# Nanobody substitutions against a bacterial outer-membrane lipoprotein carrier protein

The target is the bacterial outer-membrane lipoprotein carrier protein: MLPALVSLVLPAEIRGTEAPPLEKLLADMQERYEKTGALKGHFIQEVTVKGSKKVEREEGTVYFRNPGRMAWHYEKPKAKKLIIGPKTSWLYVPEDHAVYVQNAESLLKSRLTMRFFTGLGKLREDFQVEYAKPNAVDKDGNPLLVLTPRDPGLGVSRLYLTIGKEDLQVHEVRFTDSYGNLTRVAFRDLKENVAIPDRTFSFRPPKGVEVLHLP

The starting nanobody, numbered sequentially along the chain, is: QVQLVESGGGLVQAGDSLRLSCAASGRTDGIYAIAWFRQAPGKEREFVAAIKWKDGTTYYADSVRGRFTISKDNAKNTVNLRMNSLKSEDTAIYYCAAMIFLFGGFYPDEGDYDYWGQGTQVTVSS

This is the structural model for those sequences.
Amino acid sequence: MLPALVSLVLPAEIRGTEAPPLEKLLADMQERYEKTGALKGHFIQEVTVKGSKKVEREEGTVYFRNPGRMAWHYEKPKAKKLIIGPKTSWLYVPEDHAVYVQNAESLLKSRLTMRFFTGLGKLREDFQVEYAKPNAVDKDGNPLLVLTPRDPGLGVSRLYLTIGKEDLQVHEVRFTDSYGNLTRVAFRDLKENVAIPDRTFSFRPPKGVEVLHLP
Amino acid sequence: QVQLVESGGGLVQAGDSLRLSCAASGRTDGIYAIAWFRQAPGKEREFVAAIKWKDGTTYYADSVRGRFTISKDNAKNTVNLRMNSLKSEDTAIYYCAAMIFLFGGFYPDEGDYDYWGQGTQVTVSS
């Protein structure tokens, strides 16, 4: 039997947390996503392989534009670009003097993490969403979410998100595969509604760059 | 623009060793990683081992760690899987796959691999 104050029960029953009701948080995140036409930030990507003490780190600048467009400009340790436009994706690898081209829909079908980042406004289509336990917020009051893929065949069991309490943007994503490898993507210096040229979400190969079509 | 050809499969007895080879040709300078996957009858394809093309860092599924070794022969552009102490559970079609780009640490995720070989059968009898 739920307590008499149903509208306050769920958040008041979560001990030591001040998290809003989950449905309200998700609705507020959706609203913020719809009002944020474009987003620019710095990203840090870290991969920790099970049984290894080495962390593979990359970082750079990321651009998002609704709906579903994004550009990842890897800057350190080596330059490369992953660009997802409305129909086409490009992976530009200057070291190879090549750009690898793929249908954007095909990329998103096969790569859950790419689909997650392009689908931030509709997370519940692909994932069941819950607050993390035992604490629904971190020490600074930022909501902590756990996303479970509805399709168990995609190789990721869960994604752990840190949501900024004030900007309602994803500040960090962590996920593990079934073999124990951990990936963390953290975002810093997020700027909403900055002017981002349309050409950011497409790619024109420089002279001398070979265009290669992935299957 | 990458072609992969597996070889070395066959019929062996439990406890035996076997060596698979994956010959890579074409634009091999663009490869980020090569992996072996396997698929037993009636089961989903599963990750076995991977090696980063340039630095040789290796990754293994728990079911094969300590028994299988993945390595790269730079002179021949081949990736080898040496399989020791084979068990009947290792019976499967073994596929070689190449990844051009990795986002995150999904070496076990077959969706991150862009090019695939046709497979080679390994059968371990008891």

All structures and outcomes here are computed predictions, not measurements.

## 1. R27Y + G105Y

In the binder's CDR1, R27 salt-bridges to target E210, hydrogen-bonds to the D96 backbone and rests against L212. In CDR3, the G105 backbone hydrogen-bonds to target T183.

Predicted affinity following R27Y + G105Y turns out far lower than for the starting design. The variant has no reliable placement on the target, so its contacts are unknown. Losing the positive charge or crowding the glycine site could each be responsible.

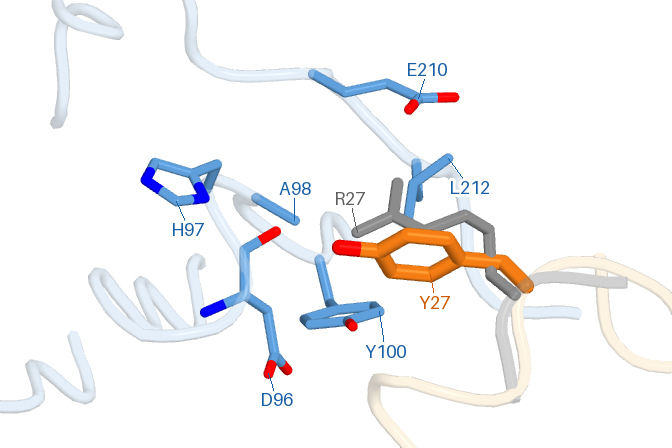
R27Y is overlaid on the earlier pose near target D96, E210 and L212, with the old side chain gray, the new one orange and target residues blue. Dashes in these pictures mark polar contacts in a single prediction; the description keeps to bonds found in a majority of the models.

## 2. F106N + Y107D

Both substitutions fall in CDR3, where F106 lies against target V156, F175 and D177, and Y107 only grazes target E56.

The F106N + Y107D change is predicted to hurt binding badly, and no dependable complex emerges. A small polar asparagine probably covers the hydrophobic patch poorly, though the new aspartate could also be repelled by target E56.

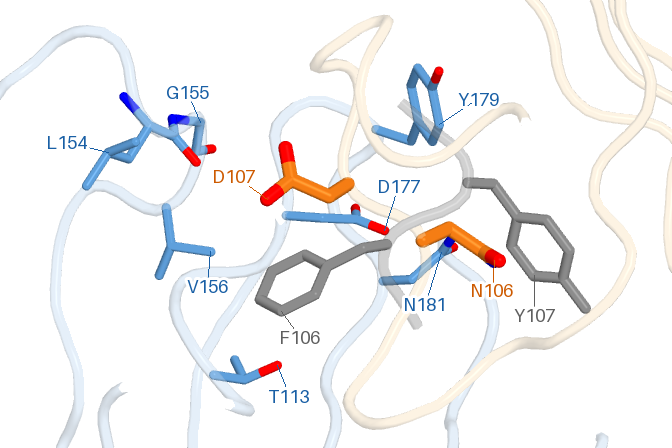
F106N + Y107D is shown with target V156, D177 and Y179.

## 3. K52M + G104S

K52 in CDR2 forms a salt bridge with target E56, while G104 in CDR3 lightly brushes target Q45 and T183.

By the model's reckoning, this variant is a much weaker binder than the best design so far. Its placement is uncertain. Methionine cannot keep the salt bridge, and serine may restrict the loop, but the two effects cannot be separated.

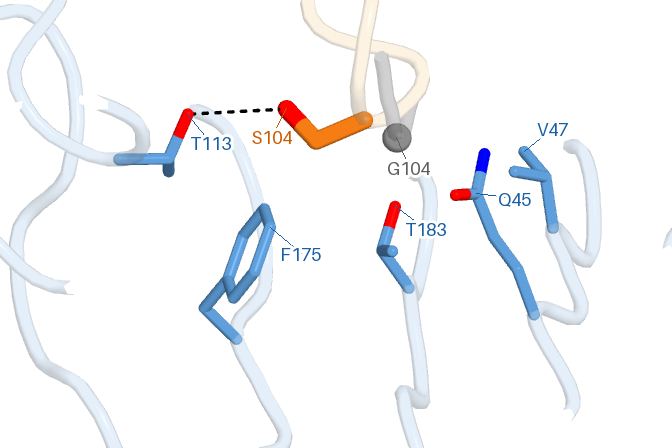
G104S is shown with target Q45, V47 and T183.

## 4. G30L

G30 in CDR1 makes only marginal contact with target D96 and Y100.

With G30L, predicted binding deteriorates sharply relative to the best design so far. There is no trustworthy bound structure to inspect, but a bulky side chain here may disturb how CDR1 sits on the target.

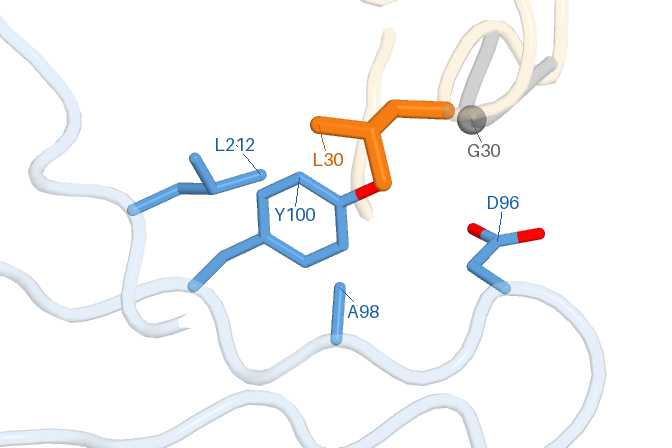
G30L is overlaid on the earlier pose beside target D96, Y100 and L212.

## 5. F101W

F101 in CDR3 nestles against target Y74, K80, L82 and L91, with a backbone hydrogen bond to target R111.

After F101W, the expected affinity for the target is far lower, and the binding mode is unresolved. Tryptophan is still aromatic, so its larger ring system may simply not fit this site.

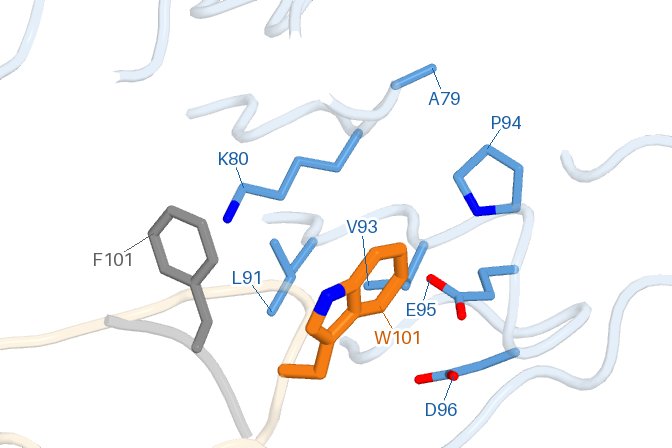
F101W is overlaid on the earlier pose near target K80, L91 and V93.

## 6. G105N + F106V

In CDR3, G105 supplies the backbone hydrogen bond to target T183, and F106 covers target V156, F175 and D177.

Computed affinity following G105N + F106V turns out much lower, with no credible arrangement of the two chains. Valine is hydrophobic but may lack the ring's reach, and asparagine may not suit a backbone shape that glycine allows.

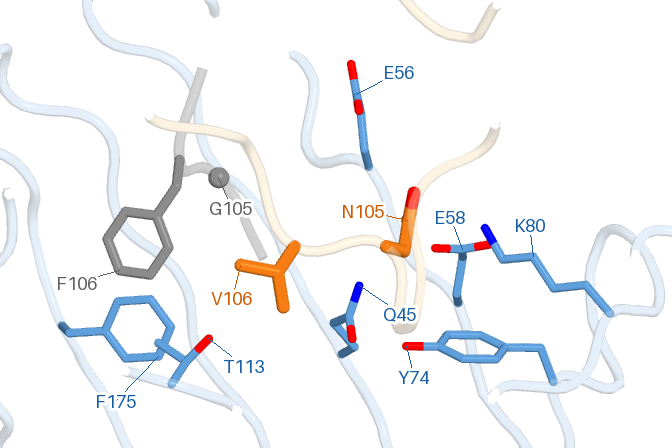
G105N + F106V is overlaid on the earlier pose with target Q45, E56 and F175.

## 7. F106N + P108R

This trial replaces the F106 ring beside target V156 and F175, along with P108, a CDR3 residue that leans on target Y179.

The change severely hurts modelled binding, and the new contacts cannot be read with confidence. Every variant lacking F106 has fared badly, which suggests that the ring matters, although each also carries a second substitution.

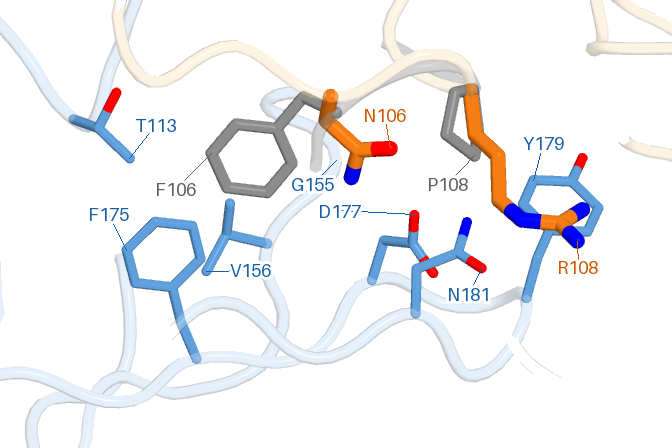
F106N + P108R is overlaid on the earlier pose near target V156, F175, D177 and Y179.

## 8. G105Y + F106N

The CDR3 glycine bonded to target T183 becomes aromatic, while the phenylalanine against target V156, F175 and D177 becomes polar.

The model makes G105Y + F106N a far weaker binder than the best design so far, and cannot place it reliably. A ring one position earlier apparently does not stand in for F106, and may add crowding of its own.

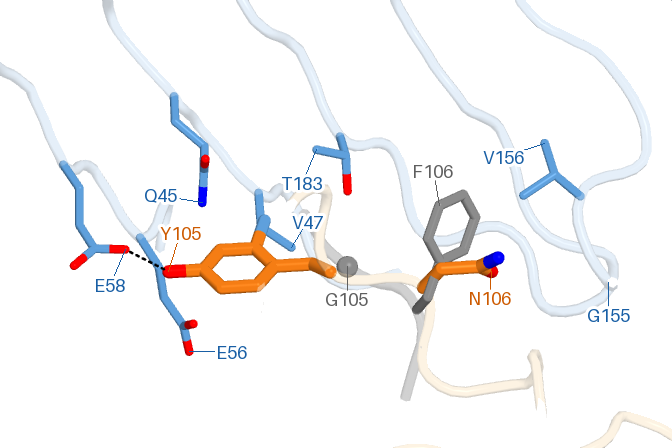
G105Y + F106N is shown with target Q45, V47, V156 and T183.

## 9. D55G

D55 in CDR2 is only just in contact with the target's K54.

Relative to the best design so far, still the starting sequence, predicted binding deteriorates greatly with D55G. No convincing complex forms in the model, and so faint a contact does not explain the loss. The aspartate may help hold CDR2 in shape.

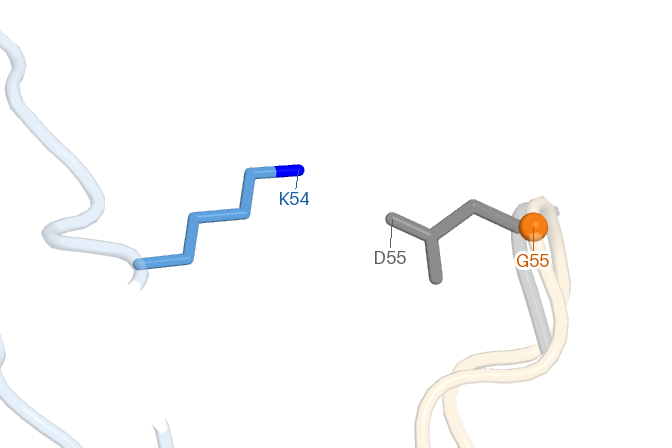
D55G is overlaid on the earlier pose beside target K54.

## 10. Y59P

Y59 in CDR2 sits against target V49 and hydrogen-bonds to E56.

After Y59P, predicted affinity is higher, and the substitution is carried forward. Proline keeps the contact with target V49 but gives up the hydrogen bond. Binder T57 now also meets V49, while binder R65 comes near the like-charged target K50. Proline may settle this stretch into a closer fit around V49 that outweighs those costs.

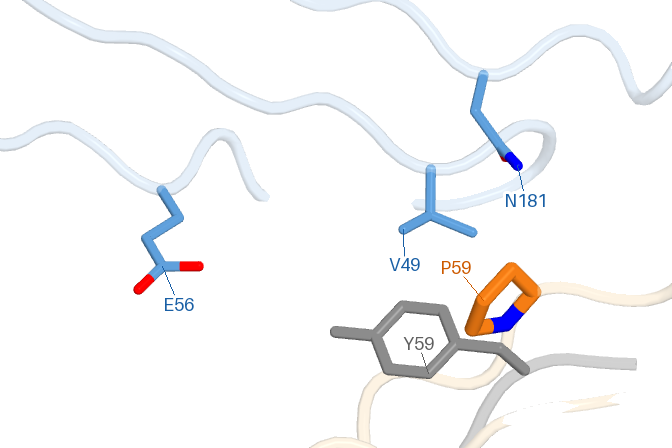
Y59P is shown with target V49, E56 and N181.

## 11. D29S + P108S

D29 in CDR1 holds its negative charge close to target D96. In the Y59P design, P108 in CDR3 touches target D177 and Y179.

The D29S + P108S change helps predicted binding, and both substitutions are kept alongside Y59P. S29 hydrogen-bonds to target D96, and S108 hydrogen-bonds to target D177 while staying against Y179. Binder R27 gains a salt bridge to target D96 and a hydrogen bond to Y100, and framework F47 gains a backbone hydrogen bond to target Y179. Relieved repulsion and new polar contacts plausibly both contribute, but neither serine is tested alone.

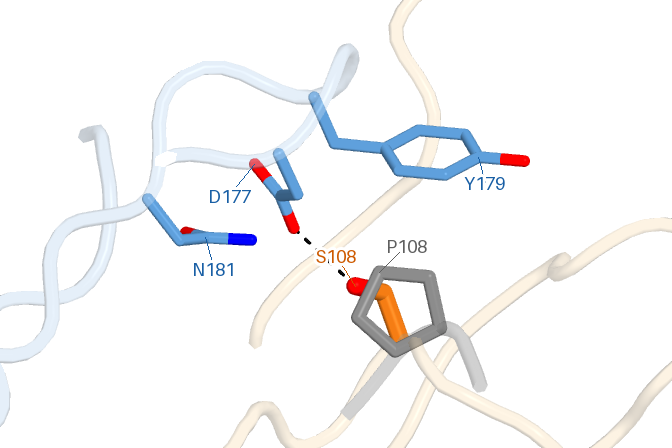
P108S is shown with target D177, Y179 and N181.

## 12. G30L

G30L returns, now next to S29 in CDR1. The glycine still only skims target D96 and Y100.

By the model's reckoning, the variant is a weaker binder than the best design so far. Leucine does settle against target D96 and Y100, but binder R27 loses its salt bridge to D96, its hydrogen bond to Y100 and its packing against target E210. The added bulk seems to displace more valuable contacts.

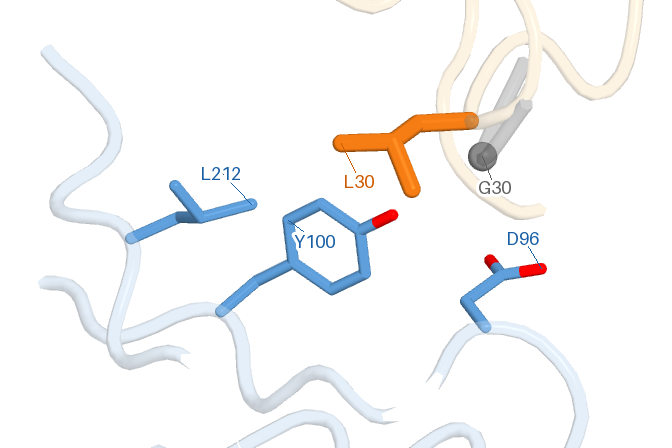
G30L is shown with target D96, Y100 and L212.

## 13. Y107R

In the best design so far, Y107 of CDR3 lies against target V49 and E56 and hydrogen-bonds to the latter.

With Y107R, computed binding deteriorates. The arginine contacts target F175 instead of pairing with E56, and the nanobody shifts. Binder F106 picks up target V49, and S108 gains a backbone hydrogen bond to target D177. However, binder Q1 loses its bond to the target H213 backbone, and R27 loses its D96 salt bridge and Y100 hydrogen bond. Tyrosine probably helps set the orientation those contacts need.

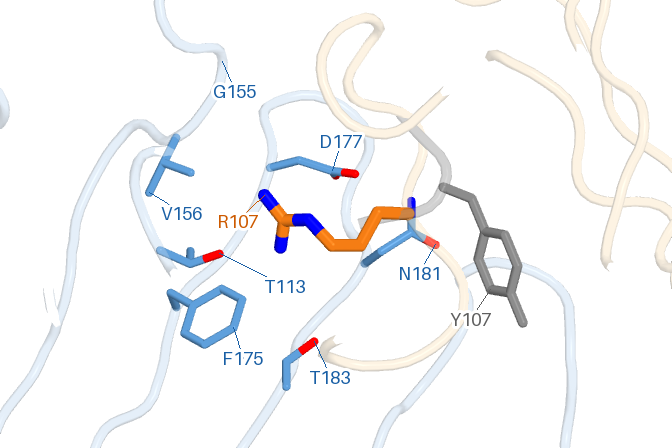
Y107R is shown with target V156, F175 and D177.

## 14. G111D

Binder G111, in CDR3, makes a backbone hydrogen bond to target S110.

After G111D, expected affinity is about the same, so the glycine stays. The aspartate makes a backbone hydrogen bond to target R111 instead, while binder F101 loses its own bond to that residue. The rearrangement appears to bring no net benefit.

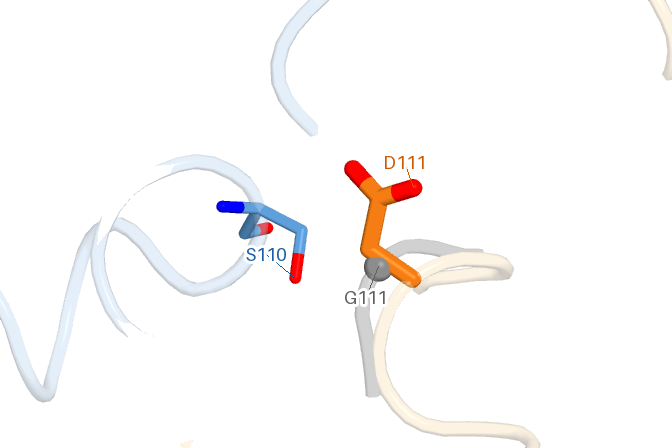
G111D is shown with target S110.

## 15. F103E + D114L

In CDR3, F103 sits among target W72, Y74, L82, M114 and F117, with a backbone hydrogen bond to T113. Binder D114 salt-bridges to target R111 and touches L214.

Predicted affinity following F103E + D114L turns out far lower. E103 still touches target Y74 and gains a salt bridge to K80 and a backbone hydrogen bond to R111, but it lies near acidic E58 and loses most of the hydrophobic contacts. L114 keeps target L214 without the salt bridge. In CDR1, R27 loses its salt bridge to target D96 and its bond to Y100, and S29 loses its bond to D96. Putting a charge at a hydrophobic site is a likely cause, though D114L may share the blame.

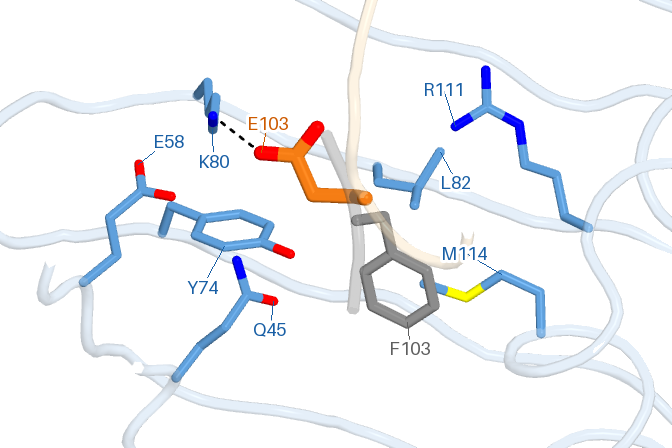
F103E is shown with target E58, Y74, K80 and R111.

## The final design and what the predictions favor

The best design overall carries D29S + Y59P + P108S and is predicted to bind far better than the start, with a confidently modelled interface.

Its sequence is: QVQLVESGGGLVQAGDSLRLSCAASGRTSGIYAIAWFRQAPGKEREFVAAIKWKDGTTPYADSVRGRFTISKDNAKNTVNLRMNSLKSEDTAIYYCAAMIFLFGGFYSDEGDYDYWGQGTQVTVSS

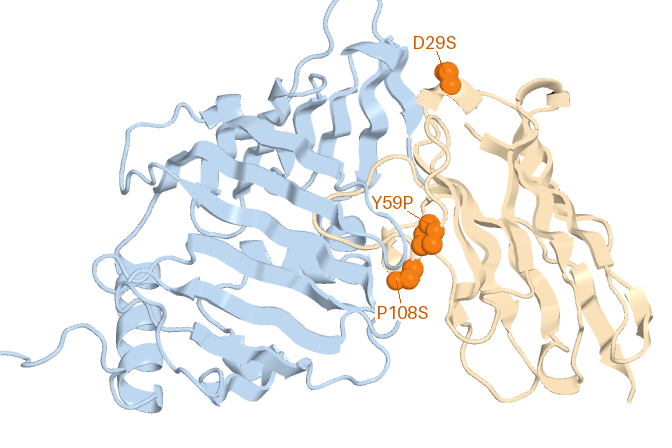
The final complex shows the target in pale blue and the binder in pale orange, with the side chains of D29S + Y59P + P108S as orange spheres.

The predictions favor a CDR3 that presents aromatic rings to the target's hydrophobic surfaces: F101 against L82 and L91, F103 among W72, Y74 and F117, F106 over V156 and F175, and Y107 beside V49 and E56. Glycines at binder positions 104 and 105 make backbone hydrogen bonds and look worth keeping. The evidence for them, as for F103 and F106, comes only from paired substitutions.

Around that core, the model prefers complementary charges, with binder R27 at target D96 and E210, K52 at target E56, and D112 and D114 at target R111. It also favors proline at binder position 59 against target V49 and, taken together, serines at 29 and 108 that hydrogen-bond to target aspartates.

The predictions argue against enlarging F101, replacing the core rings with polar or charged side chains, and adding bulk at G30. They also disfavor glycine in place of D55, so a residue with little direct contact is not necessarily free to change.